# Fitting a Minibinder to SixA

The surface we are looking at belongs to SixA, a bacterial phosphohistidine phosphatase. It runs from an exposed helix, through a loop, onto neighboring strands, with a greasy middle and charged edges. A 63-residue minibinder was modelled with its first helix across this patch.

The target sequence: MQHGLAVDKAEDPERPLSEVGIHQTKKIANILLKSKIPISAIFHSGKLRAAQTADIVARTKNLDAATMIEGLSPNDEVTLLSQNLDTCHALYVGHLPHLEKLASYLLSGKVDVSVVKFQNSGVLCLEKEVDQYLIRWLLIQELTVYK

The starting binder: SNEEEDREEFQIYLLMRMHRKWELRKARAKGGSPETRAEIARLEREIRVAEAKLAELRARAAQ

Here is the predicted structure of the unmutated complex.
């Protein structure tokens, strides 16, 4: 999952979620709840915008608090996380360009191939079958929705 | 607005159907135990409910 829309660094150097980012993240979280998508654990990068996004999903799904882990930062090497993807039904809240590189790496073995385009609050679901990751679905915020 | 609520509801049932179809494919690969047959029947019913709801929402959007 990419973190929700954050305020500009010039507005707030901690870059919390904007009001729009909170609203959009709550809508995505409600779809995950109502669709009964299984989520048992939530992880985030420790950046405020990622932690706030993870908290909205955890509260909506009535889960334990999200856990900060290494390997989800915007410029982390994809191998930091890709070697530790053993948790079933885990949600990872991270950043671009890392999430797009990680998705490309898991799907194709290459980091520099554009395979999936994320949006803020967007969720990509991958499943490992034997030795290969496959896309199950991509959930993104509608571009034509009123703000 | 009713249009925004309908779009969100459409996304809910679309995602529900897609996720259940994936689970159904896996269940059919497991063989014919009574527990597996019950799981298949449940998944098929849930998919039919989601498909009926999606058809209702499409018909409403076409008005």
């Amino acid at each position: 999952m990419q973190h929700g829309l954050a305020v500009d660094k010039a507005e707030d150097p901690e870059r919390p979620l904007s009001e729009v980012g909170i609203h959009q993240t709550k809508k995505i979280a409600n779809i995950l709840l109502k669709s009964k998508i299984p989520i048992s654990a939530i992880f985030h990068s420790g950046k405020l915008r990622a932690a706030q996004t993870a908290d909205i999903v955890a509260r909506t799904k009535n889960l334990d608090a999200a856990t900060m882990i290494e390997g989800l930062s915007p410029n982390d090497e994809v191998t930091l996380l890709s070697q530790n993807l053993d948790t079933c039904h885990a949600l990872y809240v991270g950043h671009l360009p890392h999430l797009e590189k990680l998705a490309s790496y898991l799907l194709s073995g290459k980091v520099d191939v554009s395979v999936v385009k994320f949006q803020n609050s967007g969720v990509l679901c991958l499943e490992k079958e034997v030795d290969q990751y496959l896309i199950r679905w991509l959930l993104i915020q509608e571009l034509t929705v009123y703000k | 607005s009713n249009e925004e609520e309908d779009r969100e509801e459409f996304q809910i049932y679309l995602l529900m159907r897609m996720h259940r179809k994936w689970e159904l494919r896996k269940a059919r690969a497991k063989g014919g135990s009574p527990e597996t047959r019950a799981e298949i029947a449940r998944l098929e019913r849930e998919i039919r409910v989601a498909e009926a709801k999606l058809a209702e929402l499409r018909a409403r959007a076409a008005q």

Picture that binder helix from end to end. Its Glu8, Gln11 and Ile12 met the target's helix around Asn30 and Ile31. Leu15, Met16 and His19 lay along the target's Ser35, Ile37 and Pro38. Farther on, Trp22, Glu23 and Lys26 faced the strands carrying the target's Glu127 and Arg136.

All the structures and outcomes here were computed, and none was measured. Each round mutated the working design, meaning the best so far, and was compared with it.

## 1. Binder position 19

With H19F in place, the binder was predicted to fall far short of the working design. His19 had rested against the target's Ile37 and Pro38 and hydrogen-bonded to Arg136. Phenylalanine is larger and lacks the ring nitrogens, so it may have been too bulky or too nonpolar here. The variant could not be placed reliably, leaving no new contacts to inspect.

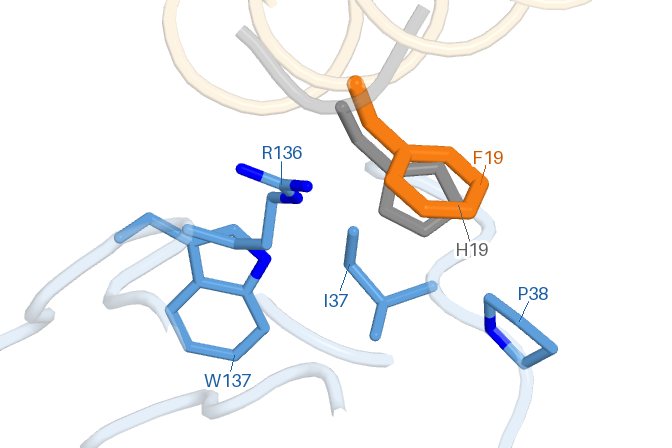
H19F near the target's Ile37, Pro38, Arg136 and Trp137, with the old side chain gray, the new one orange and target residues blue. Here and below, any dashes link polar atoms that lie close in one sampled model; the description keeps to bonds found in a majority of the models.

## 2. Binder positions 15 and 16

L15A and M16Q together sharply weakened predicted binding. Leu15 had nestled against the target's Ser35, Ile37 and Trp137, while Met16 touched Ser35. No trustworthy complex emerged. Shortening one side chain and making its neighbor polar plausibly removed too much hydrophobic surface, but we cannot divide the blame.

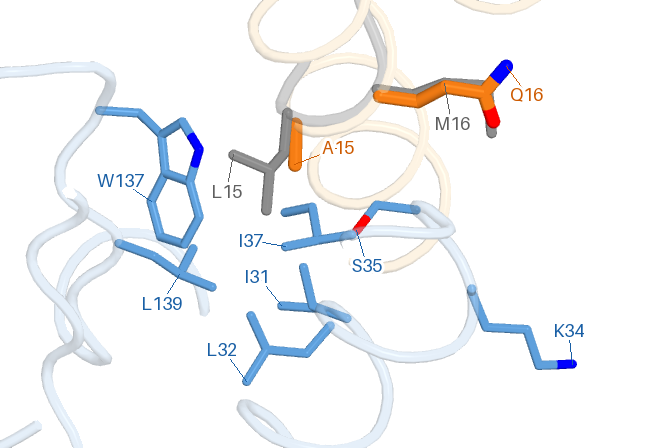
L15A and M16Q beside the target's Ile31, Ser35, Ile37 and Trp137.

## 3. Binder position 11

Modeling suggested that, upon Q11V, the binder retained about the same affinity. Valine kept glutamine's contact with the target's Ile31 and added Leu143. Elsewhere, the binder's His19 settled against Arg136, while its Arg7 lost a salt bridge to Glu142. Those changes may have cancelled out, and we kept glutamine.

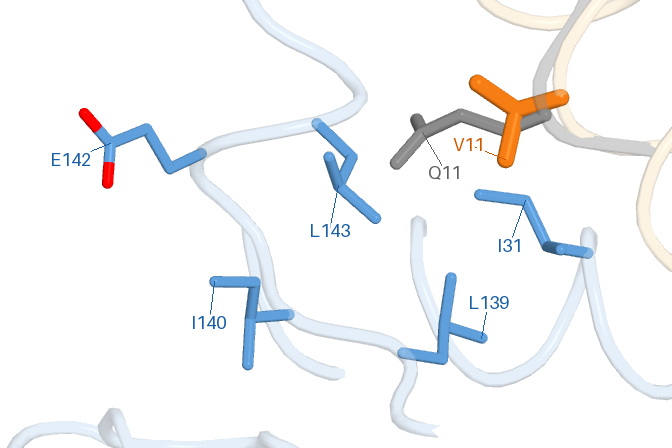
Q11V among the target's Ile31, Leu139, Glu142 and Leu143.

## 4. Binder position 12

The binder bearing I12V was expected to engage the target about as tightly as the working design. Valine still lay against the target's Ile31 and Lys34, and it touched Ser35 where isoleucine's backbone had made a hydrogen bond. A slightly smaller branched hydrophobe apparently sufficed, but without a gain, isoleucine stayed.

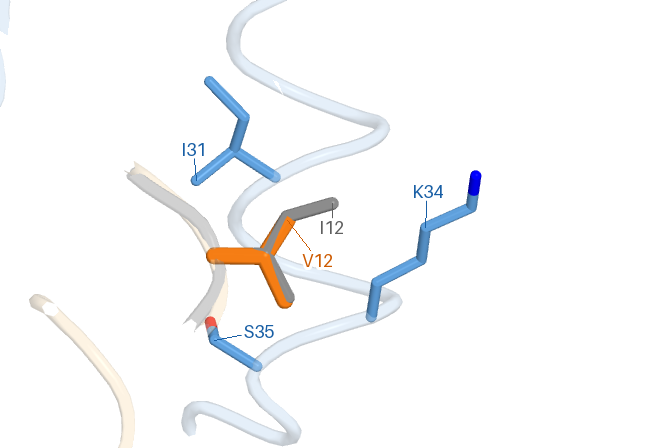
I12V against the target's Ile31, Lys34 and Ser35.

## 5. Binder positions 2 and 16

The N2S, M16F variant formed a tighter predicted complex and became the working design. Position 2 had no lasting target contact before or after, and Phe16 leaned on the target's Ser35 as methionine had. The binder actually lost Arg7's salt bridge and His19's backbone hydrogen bond to Arg136, so the contacts do not explain the gain. A rigid ring might cover this surface better, but neither mutation was tested alone.

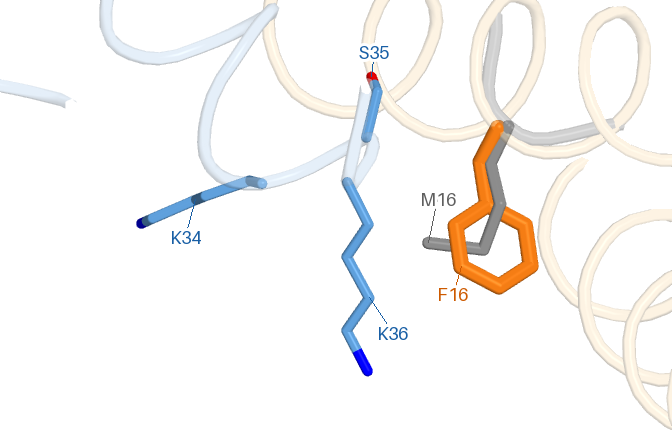
M16F alongside the target's Lys34, Ser35 and Lys36.

## 6. Binder positions 15 and 26

With L15F and K26D in place, the binder did far worse in the predictions. Phe15 kept the target's Trp137 but traded Ser35 and Ile37 for Ile31 and Leu139. Asp26 formed a salt bridge to the target's Arg136, replacing lysine's bridge to Glu127. The binder's Glu8 also left Asn30 for Lys27, suggesting that the helix had shifted. Either mutation could have been responsible, and we kept neither.

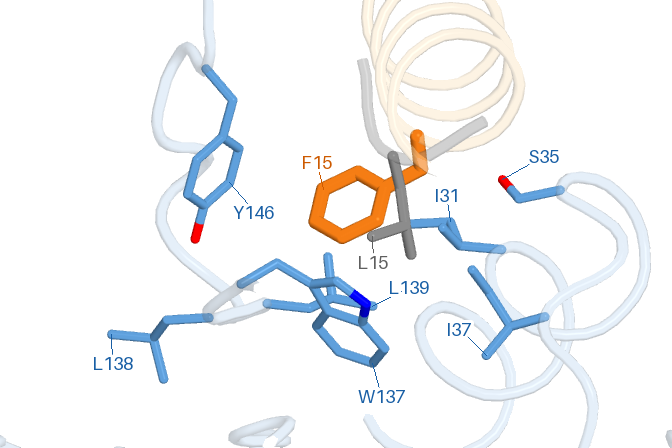
L15F among the target's Ile31, Ser35, Ile37, Trp137 and Leu139.

## 7. Binder positions 12 and 19

I12Q with H19E greatly weakened computed binding. Ile12 had covered the target's Ile31 and Lys34, and His19 its Ile37 and Pro38. You might expect glutamate to welcome the nearby Arg136, yet the variant found no convincing position. Both mutations put strongly polar groups against nonpolar surface, which may have been the cost.

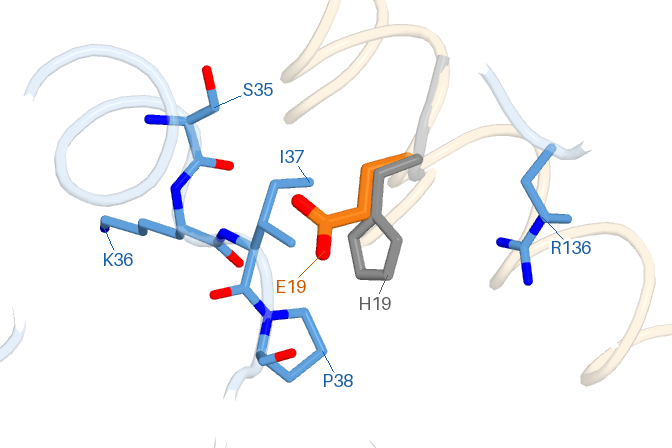
H19E, overlaid on the earlier design's pose, near the target's Ile37, Pro38 and Arg136.

## 8. Binder position 23

Upon E23D, the modelled binder gained affinity, and we carried this mutation forward. Like glutamate, aspartate formed a salt bridge with the target's Arg136 while sitting near the like-charged Glu127. The difference appeared a helical turn away, where the binder's His19 regained its backbone hydrogen bond to Arg136, pressed against that residue, and hydrogen-bonded to Trp137. Perhaps the shorter acid held the arginine where it better suited the histidine.

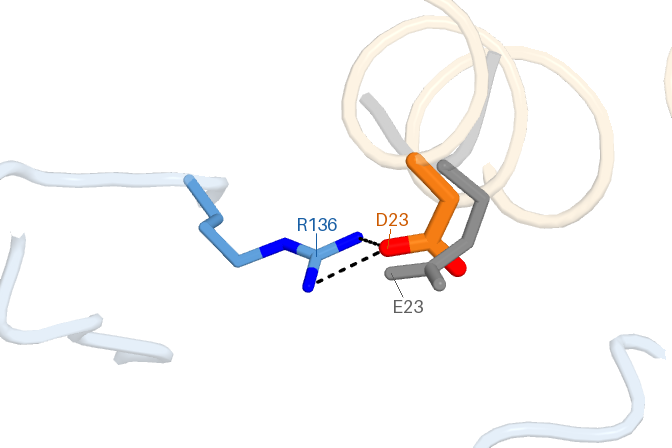
E23D facing the target's Arg136.

## 9. Binder positions 8 and 20

The binder bearing E8F and R20M was predicted to engage the target much less tightly. Phe8 lay against the target's Lys27 and Ile31, giving up glutamate's hydrogen bond to Asn30. Arg20 had hydrogen-bonded to the target's backbone at Ser35 and Lys36, whereas methionine made no lasting contact. New greasy contact apparently did not repay the lost polar ones, though the separate costs are unknown.

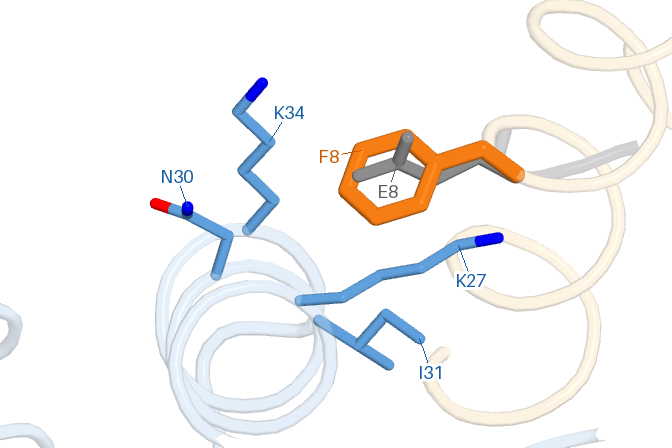
E8F near the target's Lys27, Asn30, Ile31 and Lys34.

## 10. Binder positions 12 and 15

The I12N, L15V variant made a far weaker predicted complex, with no dependable placement. The original pair had covered the target from Ile31 across to Trp137. Asparagine is polar, and valine is shorter than leucine and less comfortable in a helix, so either could have undermined that hydrophobic center.

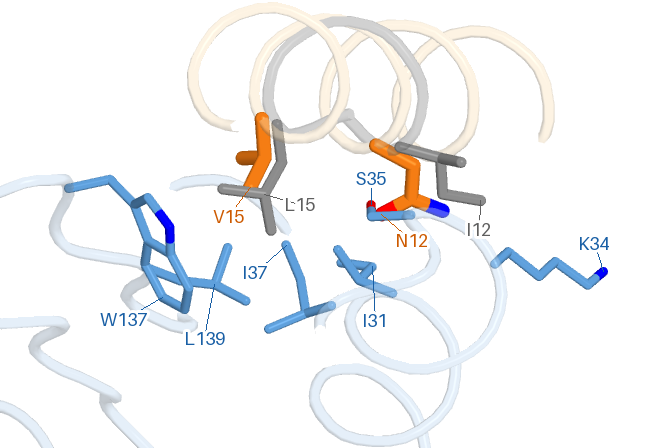
L15V and I12N, overlaid on the earlier design's pose, near the target's Ile31, Lys34, Ile37 and Trp137.

## 11. Binder positions 15 and 26

With L15G and K26R in place, the binder was computed to underperform badly, and its position became uncertain. Arginine retained the charge that had paired Lys26 with the target's Glu127. Glycine, however, removed the whole side chain that met Ile37 and Trp137, and it tends to loosen helices. That makes L15G the likelier cause, although this pair cannot prove it.

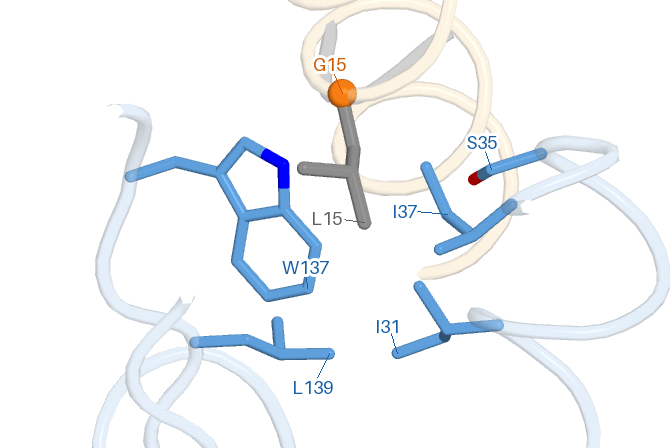
L15G, overlaid on the earlier design's pose, by the target's Ser35, Ile37 and Trp137.

## 12. Binder positions 12 and 23

I12V and D23W together weakened predicted binding severely. Val12 still touched the target's Ile31 and Lys34, without the backbone bond to Ser35. Trp23 reached Pro38 but gave up the salt bridge to Arg136, and the binder's His19 lost both its Pro38 contact and its hydrogen bonding to Arg136. Because I12V alone had been neutral on an earlier design, suspicion falls on the tryptophan.

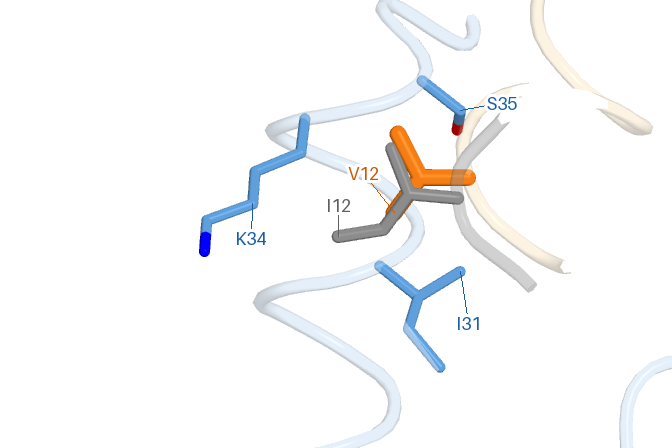
I12V beside the target's Ile31, Lys34 and Ser35.

## 13. Binder position 8

Modeling suggested that E8Q left affinity about where it was. Glutamine preserved the hydrogen bond to the target's Asn30 and added contact with Ile31, while the binder's Gln11 slipped off Leu143. The negative charge therefore seemed dispensable, but with nothing gained, glutamate stayed.

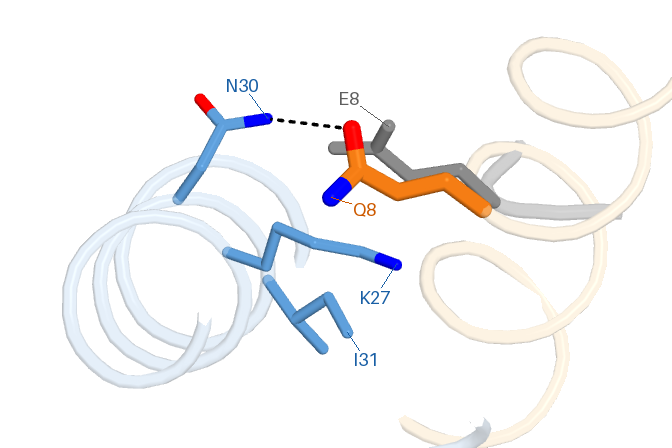
E8Q near the target's Lys27, Asn30 and Ile31.

## 14. Binder position 15

The binder bearing L15Q was expected to hold the target far less tightly, and it could not be positioned with any certainty. Here, leucine was changed on its own. Glutamine is similar in size, so the likely trouble was placing a polar amide against the target's Ile37 and Trp137, where shedding water would go poorly compensated.

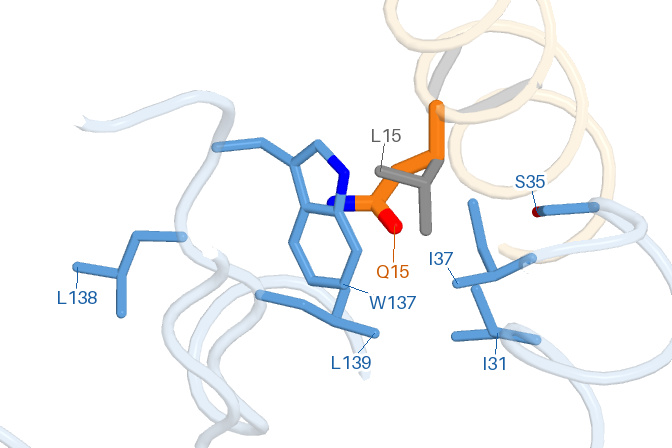
L15Q, overlaid on the earlier design's pose, among the target's Ile31, Ser35, Ile37 and Trp137.

## 15. Binder position 19

The H19V complex was predicted to be weaker than the working design's. Histidine had fitted against the target's Ile37, Pro38 and Arg136 and hydrogen-bonded to Arg136 and Trp137. Valine only grazed Ile37, Arg136 and Trp137. Recall that the larger phenylalanine also lost ground: this site seems to want histidine's combination of shape and polarity.

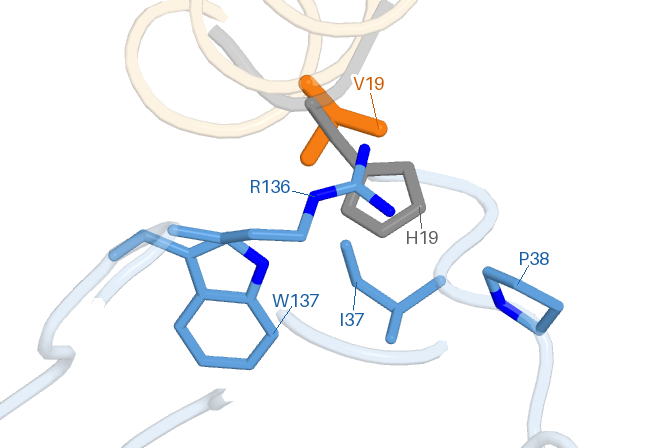
H19V near the target's Ile37, Pro38, Arg136 and Trp137.

## 16. Binder position 18

With M18E in place, the binder roughly matched the working design in the predictions. Methionine had touched the target's Trp137, and glutamate made no persistent contact. That touch was apparently peripheral, unlike Leu15's contact with the same tryptophan. We kept methionine.

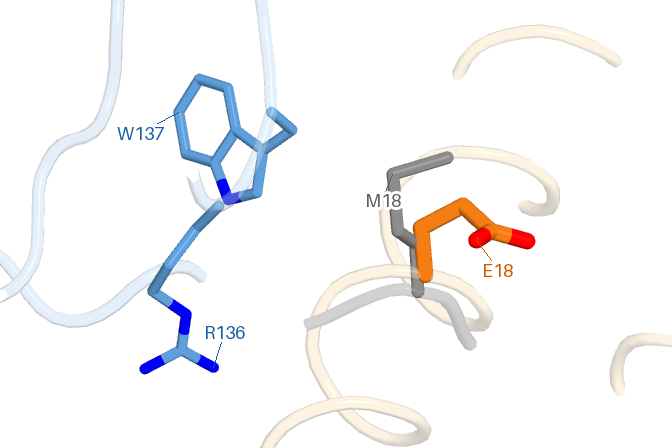
M18E beside the target's Arg136 and Trp137.

## 17. Binder position 15

L15R drastically weakened modelled binding and left no credible arrangement of the complex. Leucine's place against the target's Ser35, Ile37 and Trp137 now had to accommodate a long, charged side chain. As with glutamine, a water-loving group probably could not be buried there.

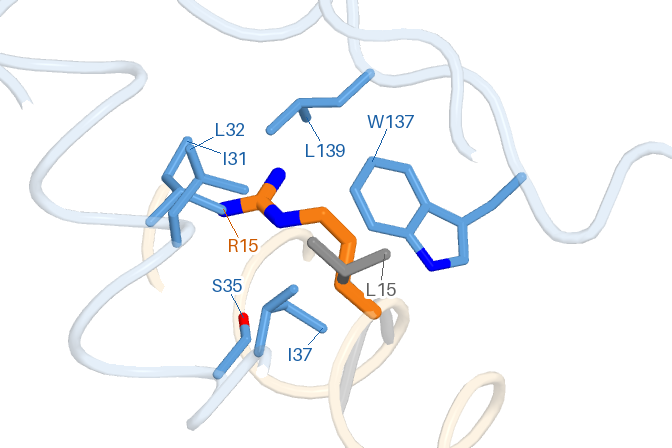
L15R, overlaid on the earlier design's pose, among the target's Ile31, Ser35, Ile37 and Trp137.

## What the predictions favored

The best design came from round 8 and carried N2S, M16F and E23D. It was predicted to bind far better than the starting design, with a confidently modelled interface.

The final sequence: SSEEEDREEFQIYLLFRMHRKWDLRKARAKGGSPETRAEIARLEREIRVAEAKLAELRARAAQ

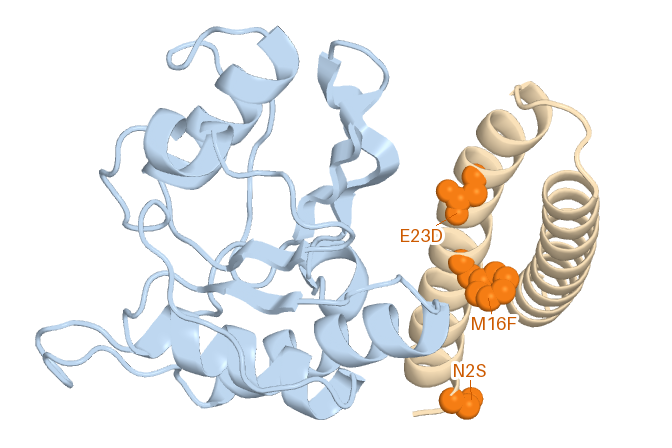
The whole final complex, with the target pale blue, the binder pale orange and side chains differing from the start shown as orange spheres.

So what did this surface want? At the center, the predictions favored leucine at binder position 15, against the target's Ile37 and Trp137. Every variant replacing it fared far worse, although only glutamine and arginine were tested alone. They also favored histidine at 19, combining packing with hydrogen bonds, and a short acid at 23 facing the target's Arg136.

Around those, they favored a branched hydrophobe at binder position 12 and, with less certainty, phenylalanine at 16. The best design also kept Trp22 on the target's strands, Arg20 bonded to its backbone, and Lys26 paired with its Glu127, though none was tested in isolation. Positions 8, 11 and 18 each tolerated a substitution without gaining from it.

The predictions argued against polar groups in the hydrophobic center, against replacing the histidine with a plain hydrophobe, and against trading the surrounding hydrogen bonds and salt bridges for greasy bulk.